# Substitutions in a nanobody designed against a death-on-curing family toxin

The target was a type II toxin-antitoxin system death-on-curing family toxin from unclassified Candidatus Dependentiae.

Target sequence: MTKSIKFLQAKEILEIHKNIIETYGGALGIRSNHLFLSAIAQPEFKIQNKYVHKNIYLMTAAYLFHLIKNHPFVDGNKRTSVASALLFLTINKTKINITEKQLTELSLKTATTKITKEKIAAILKK

Starting nanobody, numbered sequentially along the chain: QVQLQESGGGLVQAGGSLTLSCAVSGLTNSNNITGWFRQAPGKEREFVAAISWSTGKTYYTDSVKGRFTISRDNAKNTVFLQMNSLKPEDTAVYYCAASYFGITALVNKAKFYRYWGQGTQVTVSS

Folding the sequences together gives this model.
């Protein structure tokens, strides 16, 4: 039997955002609640009862990509996205080979280029 | 294989001191965080203290600041928690925990820690 995937809840990501702002500074808060909810719904999104993001690395990439691109917070969008992606991998006990430096660089690339979720997932998997 | 082994728990009178040790094997010294959580009967596991192996930066929950000191010995791959001025409310099972990544904003989140020790009992009598 396939092990069920544990997805992040909105409250968990909001707690991460609060911790990010408390740690690194910036303005706390959501710019757009709709963009936030849209972004965090993507990793678990299904069409015809099948996950659109077909493996755990692609789901992780979806957290990173959509939180960065939707830019739902006033500040700390990249850092919140990175921390959310790491928490998702951790609670699903998934192999993590990428360094924190590499993940930070990947988040900047995600924010500033047209990199795809598939490419992000490949980098995360190595 | 990452393994964590706590030691140093016991019974102590209020106002007394105790030193906990956590031997960490199988984890690199780069970018990881090791910390202590505690759980009193009927309560949720709570963050106590953490230390970054790479930077030596320390983190404490408010209720232990000024009384507890976390430190590390890189040569022995061991983290210590010096507990002074102990109070009955410090009575709990203390768990050593480690995370692969050292993300400051997540140091106080038990879900972020992938590896856990078995726990050691600390009992503070009045």

All structures and binding outcomes described here were computed, and none was measured experimentally.

## Trial 1

With methionine, lysine, tyrosine and threonine in place of binder Phe101, Ile103, Leu106 and Arg114, respectively, the predicted complex was looser than with the starting design, which remained the incumbent. The variant could not be placed reliably. The original CDR3 residues Phe101 and Ile103 had rested against target Leu86, and Leu106 against target Ile16, so disturbed hydrophobic packing was a plausible cause.

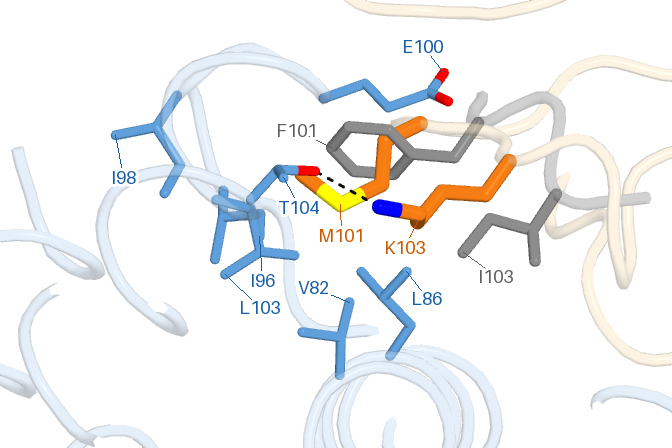
Methionine and lysine in place of Phe101 and Ile103 near target Leu86, Ile96 and Ile98, with old side chains gray, new ones orange and target residues blue. In every panel, a dashed line is a polar contact in that particular model; a bond that most other predictions lack is treated as absent in the text.

## Trial 2

Glutamate, arginine and asparagine in place of binder Leu106, Lys109 and Arg114 produced looser predicted binding than the incumbent. No dependable pose emerged. Placing a charge beside target Ile16 may have been costly, as may losing Arg114's hydrogen bonds to the target backbone at Lys93 and Thr94.

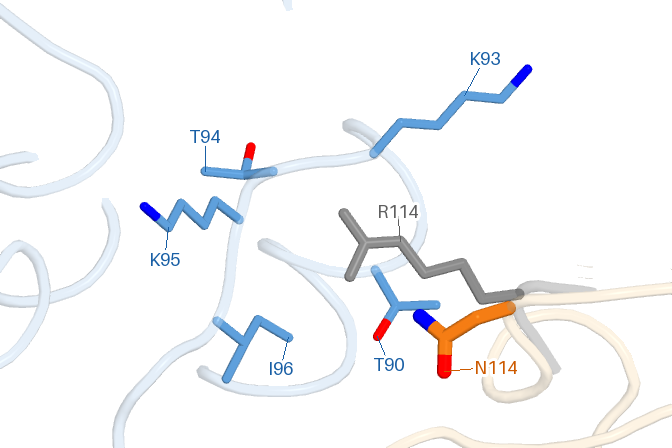
Asparagine in place of Arg114, overlaid on the earlier pose near target Lys93 and Thr94.

## Trial 3

Valine in place of binder Gly102 was predicted to be a probably neutral change and was not retained. Both residues only grazed target Glu100. Elsewhere, packing appeared against target Lys95 and Thr99, while the hydrogen bond to Thr94 disappeared.

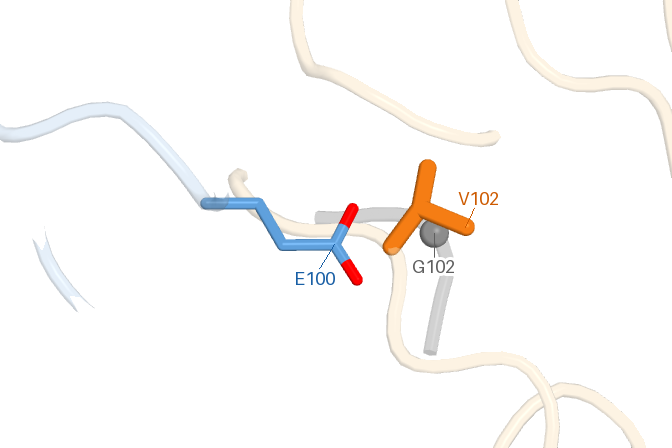
Valine in place of Gly102 near target Glu100.

## Trial 4

With asparagine, serine, histidine and aspartate in place of binder Phe101, Ala105, Leu106 and Asn108, the modelled complex was likely looser than the incumbent's. Its geometry was uncertain. Polar side chains presumably suited the nonpolar surface poorly, since Phe101 had covered target Leu86, Ile96 and Ile98, and Ala105 and Leu106 had met target Ile20 and Ile16.

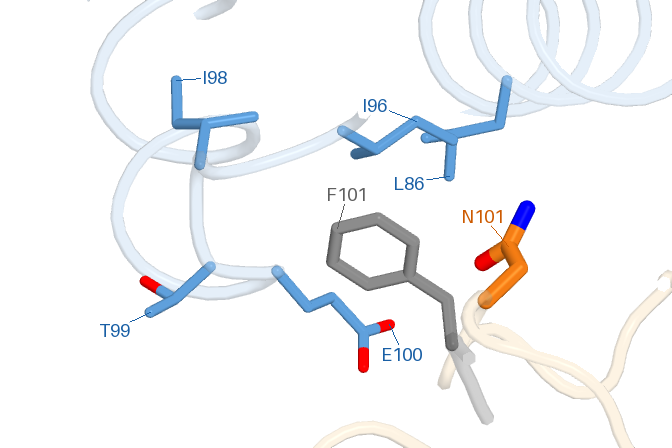
Asparagine in place of Phe101, overlaid on the earlier pose near target Leu86, Ile96 and Ile98.

## Trial 5

Arginine in place of binder Lys111 produced equivalent predicted binding, leaving the incumbent unchanged. Arginine preserved the salt bridge to target Glu12 and also reached target Ile91, without evident benefit.

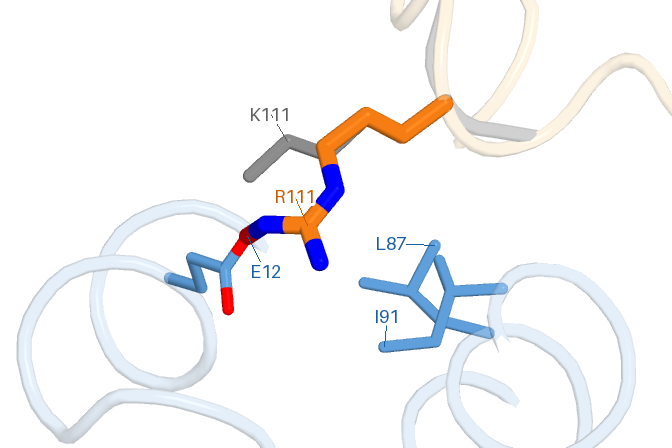
Arginine in place of Lys111 near target Glu12 and Ile91.

## Trial 6

Glutamate, tryptophan and tyrosine in place of binder Phe101, Lys111 and Arg114 gave a design predicted to bind worse than the incumbent. Although its orientation was unresolved, two penalties seemed likely: glutamate brought charge to a hydrophobic contact, and tryptophan could not form the salt bridge with target Glu12.

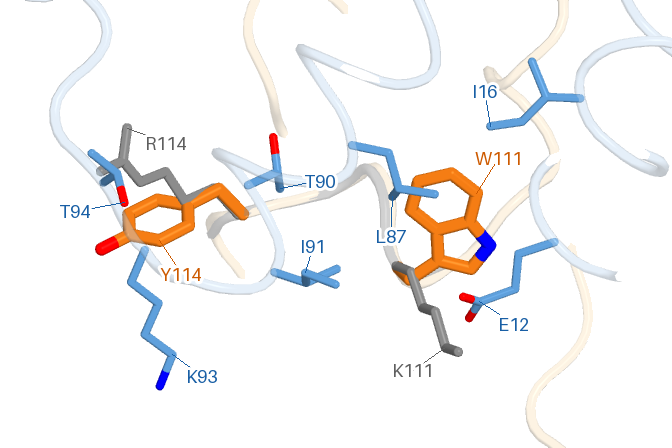
Tryptophan and tyrosine in place of Lys111 and Arg114, overlaid on the earlier pose near target Glu12 and Lys93.

## Trial 7

With glutamine in place of binder Lys109, the predicted complex was about as tight as with the incumbent, which stood. The salt bridge to target Glu15 gave way to glancing contacts. Binder Asn108 gained a hydrogen bond to target Asn19, while contacts with target Thr94, Thr99 and Glu100 were lost.

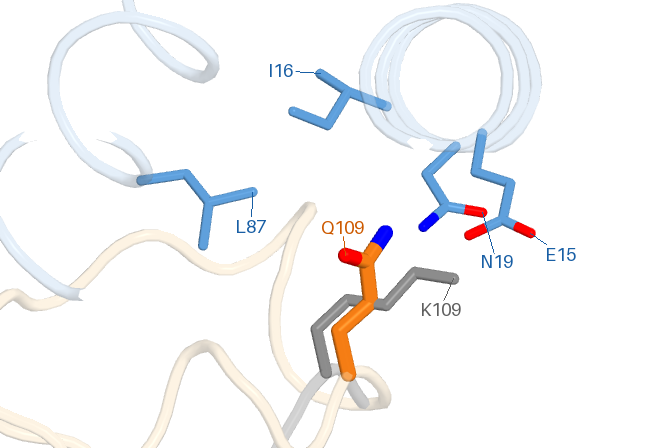
Glutamine in place of Lys109 near target Glu15, Ile16, Asn19 and Leu87.

## Trial 8

Serine in place of binder Lys109 produced computed binding equivalent to the incumbent's and was not retained. Serine made no persistent contact with the target, suggesting that the salt bridge to Glu15 had contributed little overall.

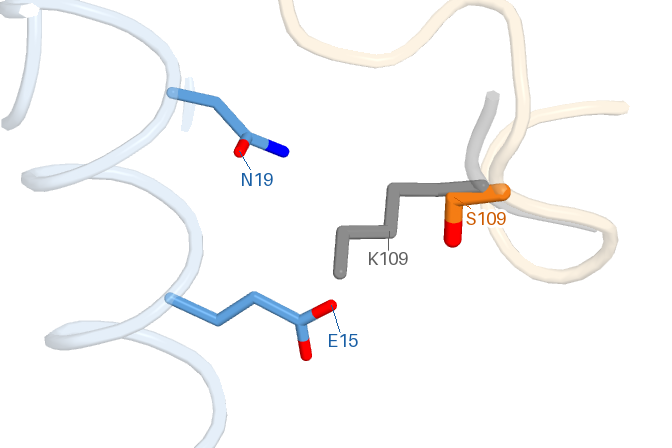
Serine in place of Lys109 near target Glu15 and Asn19.

## Trial 9

Asparagine in place of binder Lys109 gave a design predicted to bind better, which became the incumbent. Asparagine gave up the salt bridge and merely brushed target Leu87, while binder Asn108 gained a hydrogen bond to target Asn19. That bond had also appeared with glutamine, so it did not by itself explain the advantage.

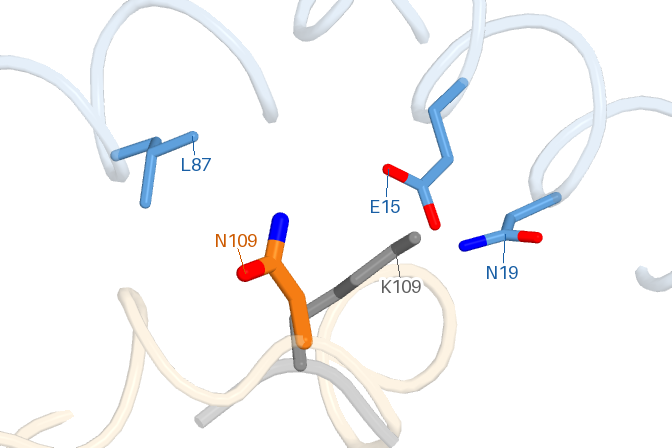
Asparagine in place of Lys109 near target Glu15, Asn19 and Leu87.

## Trial 10

With histidine, threonine and isoleucine in place of binder Phe101, Asn109 and Lys111, the modelled complex was likely looser than the incumbent's. The new contacts were uncertain. Isoleucine could not pair with the charge of target Glu12, and histidine offered target Leu86 and Ile96 a more polar ring; either might have contributed.

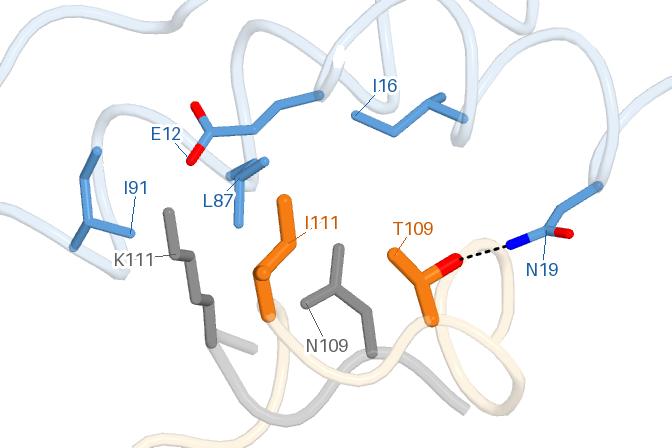
Threonine and isoleucine in place of Asn109 and Lys111 near target Glu12, Leu87 and Ile91.

## Trial 11

Methionine, arginine, tryptophan and valine in place of binder Phe101, Gly102, Lys111 and Arg114 produced far looser predicted binding than the incumbent. No reliable arrangement was found. Removing both the aromatic ring beside target Leu86 and the charge facing target Glu12 may have mattered, but neither effect was isolated.

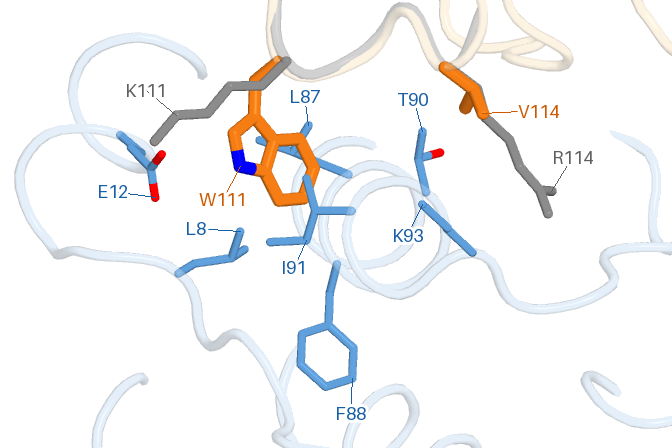
Tryptophan and valine in place of Lys111 and Arg114, overlaid on the earlier pose near target Glu12, Ile91 and Lys93.

## Trial 12

Arginine in place of binder Lys111, now alongside Asn109, was predicted to give a better binder and was carried forward. It kept lysine's salt bridge to target Glu12 and packing against Ile91, and added a hydrogen bond to the target backbone at Phe7. Binder Asn108 and Asn109 gained hydrogen bonds to target Glu15 and Glu12, respectively. Because this substitution had been neutral in trial 5, its benefit apparently depended on position 109.

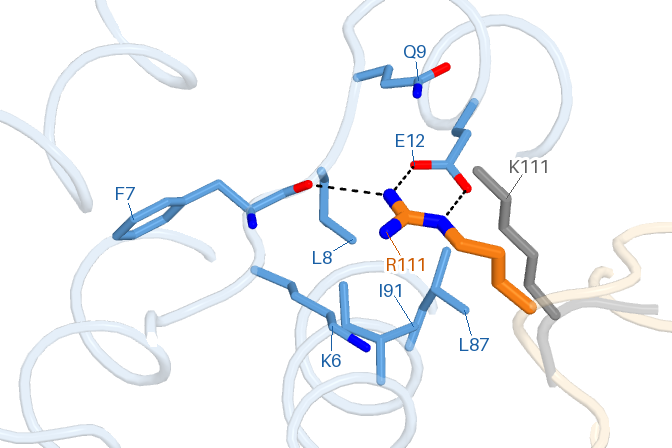
Arginine in place of Lys111 near target Phe7, Glu12 and Ile91.

## Trial 13

With aspartate in place of binder Thr55, tyrosines in place of Phe101 and Ile103, and proline in place of Ala105, the predicted complex was likely tighter than the incumbent's. All four were carried forward.

Tyr101 preserved packing against target Leu86 and Ile96, reached Leu89, and hydrogen-bonded to the target backbone at Thr94 and Ile96. Tyr103 kept isoleucine's contact with target Leu86, added Val82 and Ala83, and bonded to the backbone of Arg79. Tyrosine plausibly suited both sites by combining a ring for nonpolar surface with a hydroxyl for exposed backbone.

Pro105 lay against target Ile20 and Tyr24 but lacked alanine's backbone hydrogen bond to Asn19, and position 55 still had no lasting contact. The recently gained bonds to target Phe7 and Glu15 disappeared. No single substitution could be credited.

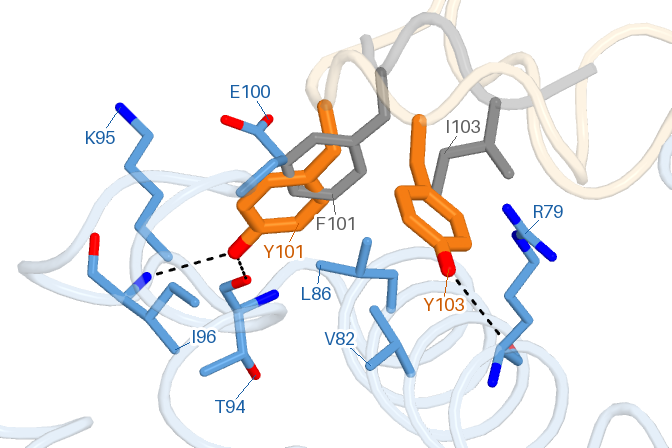
Tyrosines in place of Phe101 and Ile103 near target Arg79, Leu86, Thr94 and Ile96.

## Trial 14

Leucine in place of binder Phe112 produced far looser predicted binding than the incumbent. Phenylalanine had only skimmed target Leu86, Leu87 and Thr90, and leucine still skimmed the latter two. Elsewhere, a hydrogen bond to target Tyr24 was lost and one to Lys95 gained. These changes did not explain so large a decline; the ring may have supported the shape of CDR3.

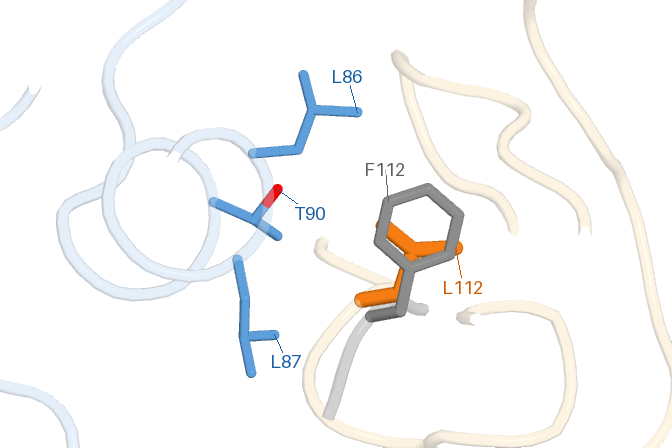
Leucine in place of Phe112 near target Leu86, Leu87 and Thr90.

## Trial 15

Phenylalanine in place of binder Tyr100 was probably neutral by prediction, and the incumbent kept tyrosine. Both rings leaned on target Lys95, suggesting that the hydroxyl was dispensable in this background.

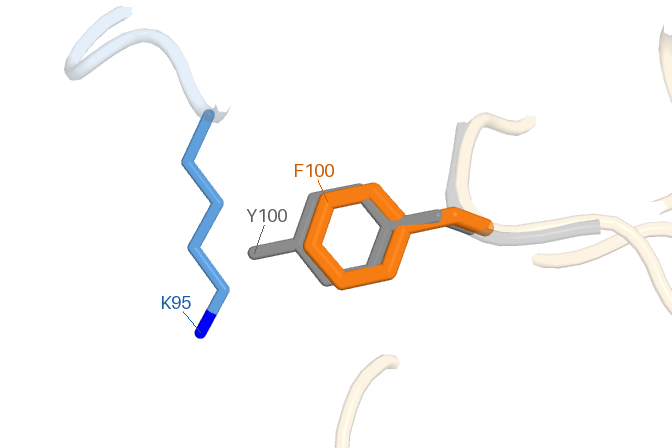
Phenylalanine in place of Tyr100 near target Lys95.

## Trial 16

With leucine in place of binder Asn29 and serines in place of Lys57 and Gly102, the modelled complex was likely tighter, and this design became the incumbent. Leu29 and Ser57 made no sustained target contact, and Ser102 only grazed target Glu100, to which glycine's backbone had hydrogen-bonded. Binder Tyr100 gained packing against target Thr90 and Lys93 and a hydrogen bond to the latter's backbone, while a bond to target Tyr24 and packing against Ile91 were lost. The benefit may therefore have been indirect and could not be assigned to one substitution.

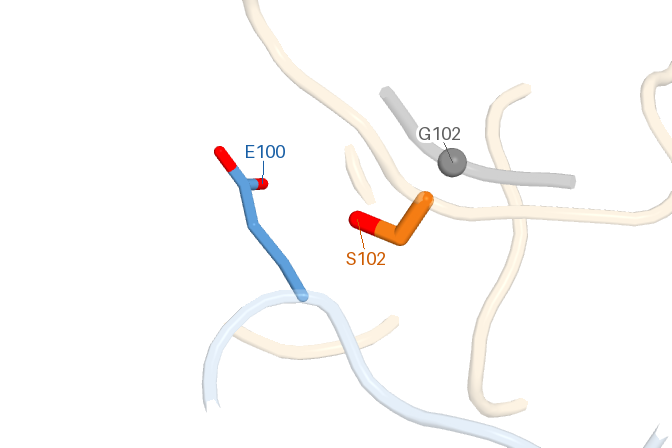
Serine in place of Gly102 near target Glu100.

## Final design and target preferences

The design from trial 16 was the best overall and was predicted to bind far better than the start, with a confidently modelled interface. It carried Leu29, Asp55, Ser57, Tyr101, Ser102, Tyr103, Pro105, Asn109 and Arg111.

Final sequence: QVQLQESGGGLVQAGGSLTLSCAVSGLTLSNNITGWFRQAPGKEREFVAAISWSDGSTYYTDSVKGRFTISRDNAKNTVFLQMNSLKPEDTAVYYCAASYYSYTPLVNNARFYRYWGQGTQVTVSS

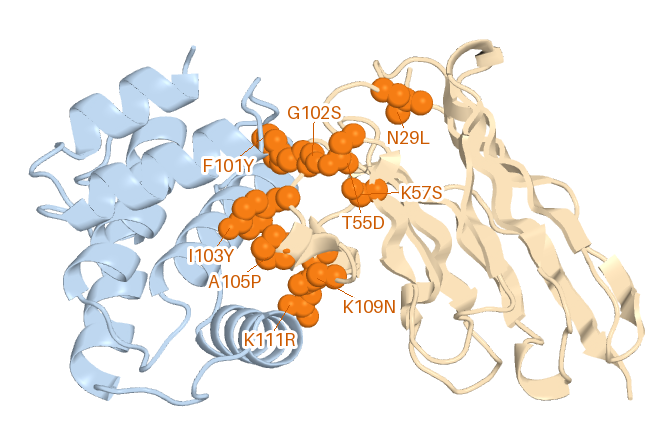
The final complex, with the target pale blue, the binder pale orange and side chains differing from the start as orange spheres.

The predictions favored a CDR3 that covered the hydrophobic surface around target Leu86 and hydrogen-bonded to the target loop backbone from Lys93 to Ile96. On the binder, this meant an aromatic ring at 100, tyrosines at 101 and 103 with proline at 105 (tested only as a group), and leucine at 106. Polar contacts completed the interface: binder Thr104 with target Glu100, binder Asn108 with target Asn19, and a positive charge at 111 facing target Glu12, best as arginine with asparagine at 109.

The predictions most clearly disfavored leucine in place of binder Phe112, despite that residue's slight target contact. They also disfavored combinations that put methionine, asparagine, glutamate or histidine at 101, made 106 more polar, removed the charge at 111 or replaced Arg114, although none of these changes was tested alone.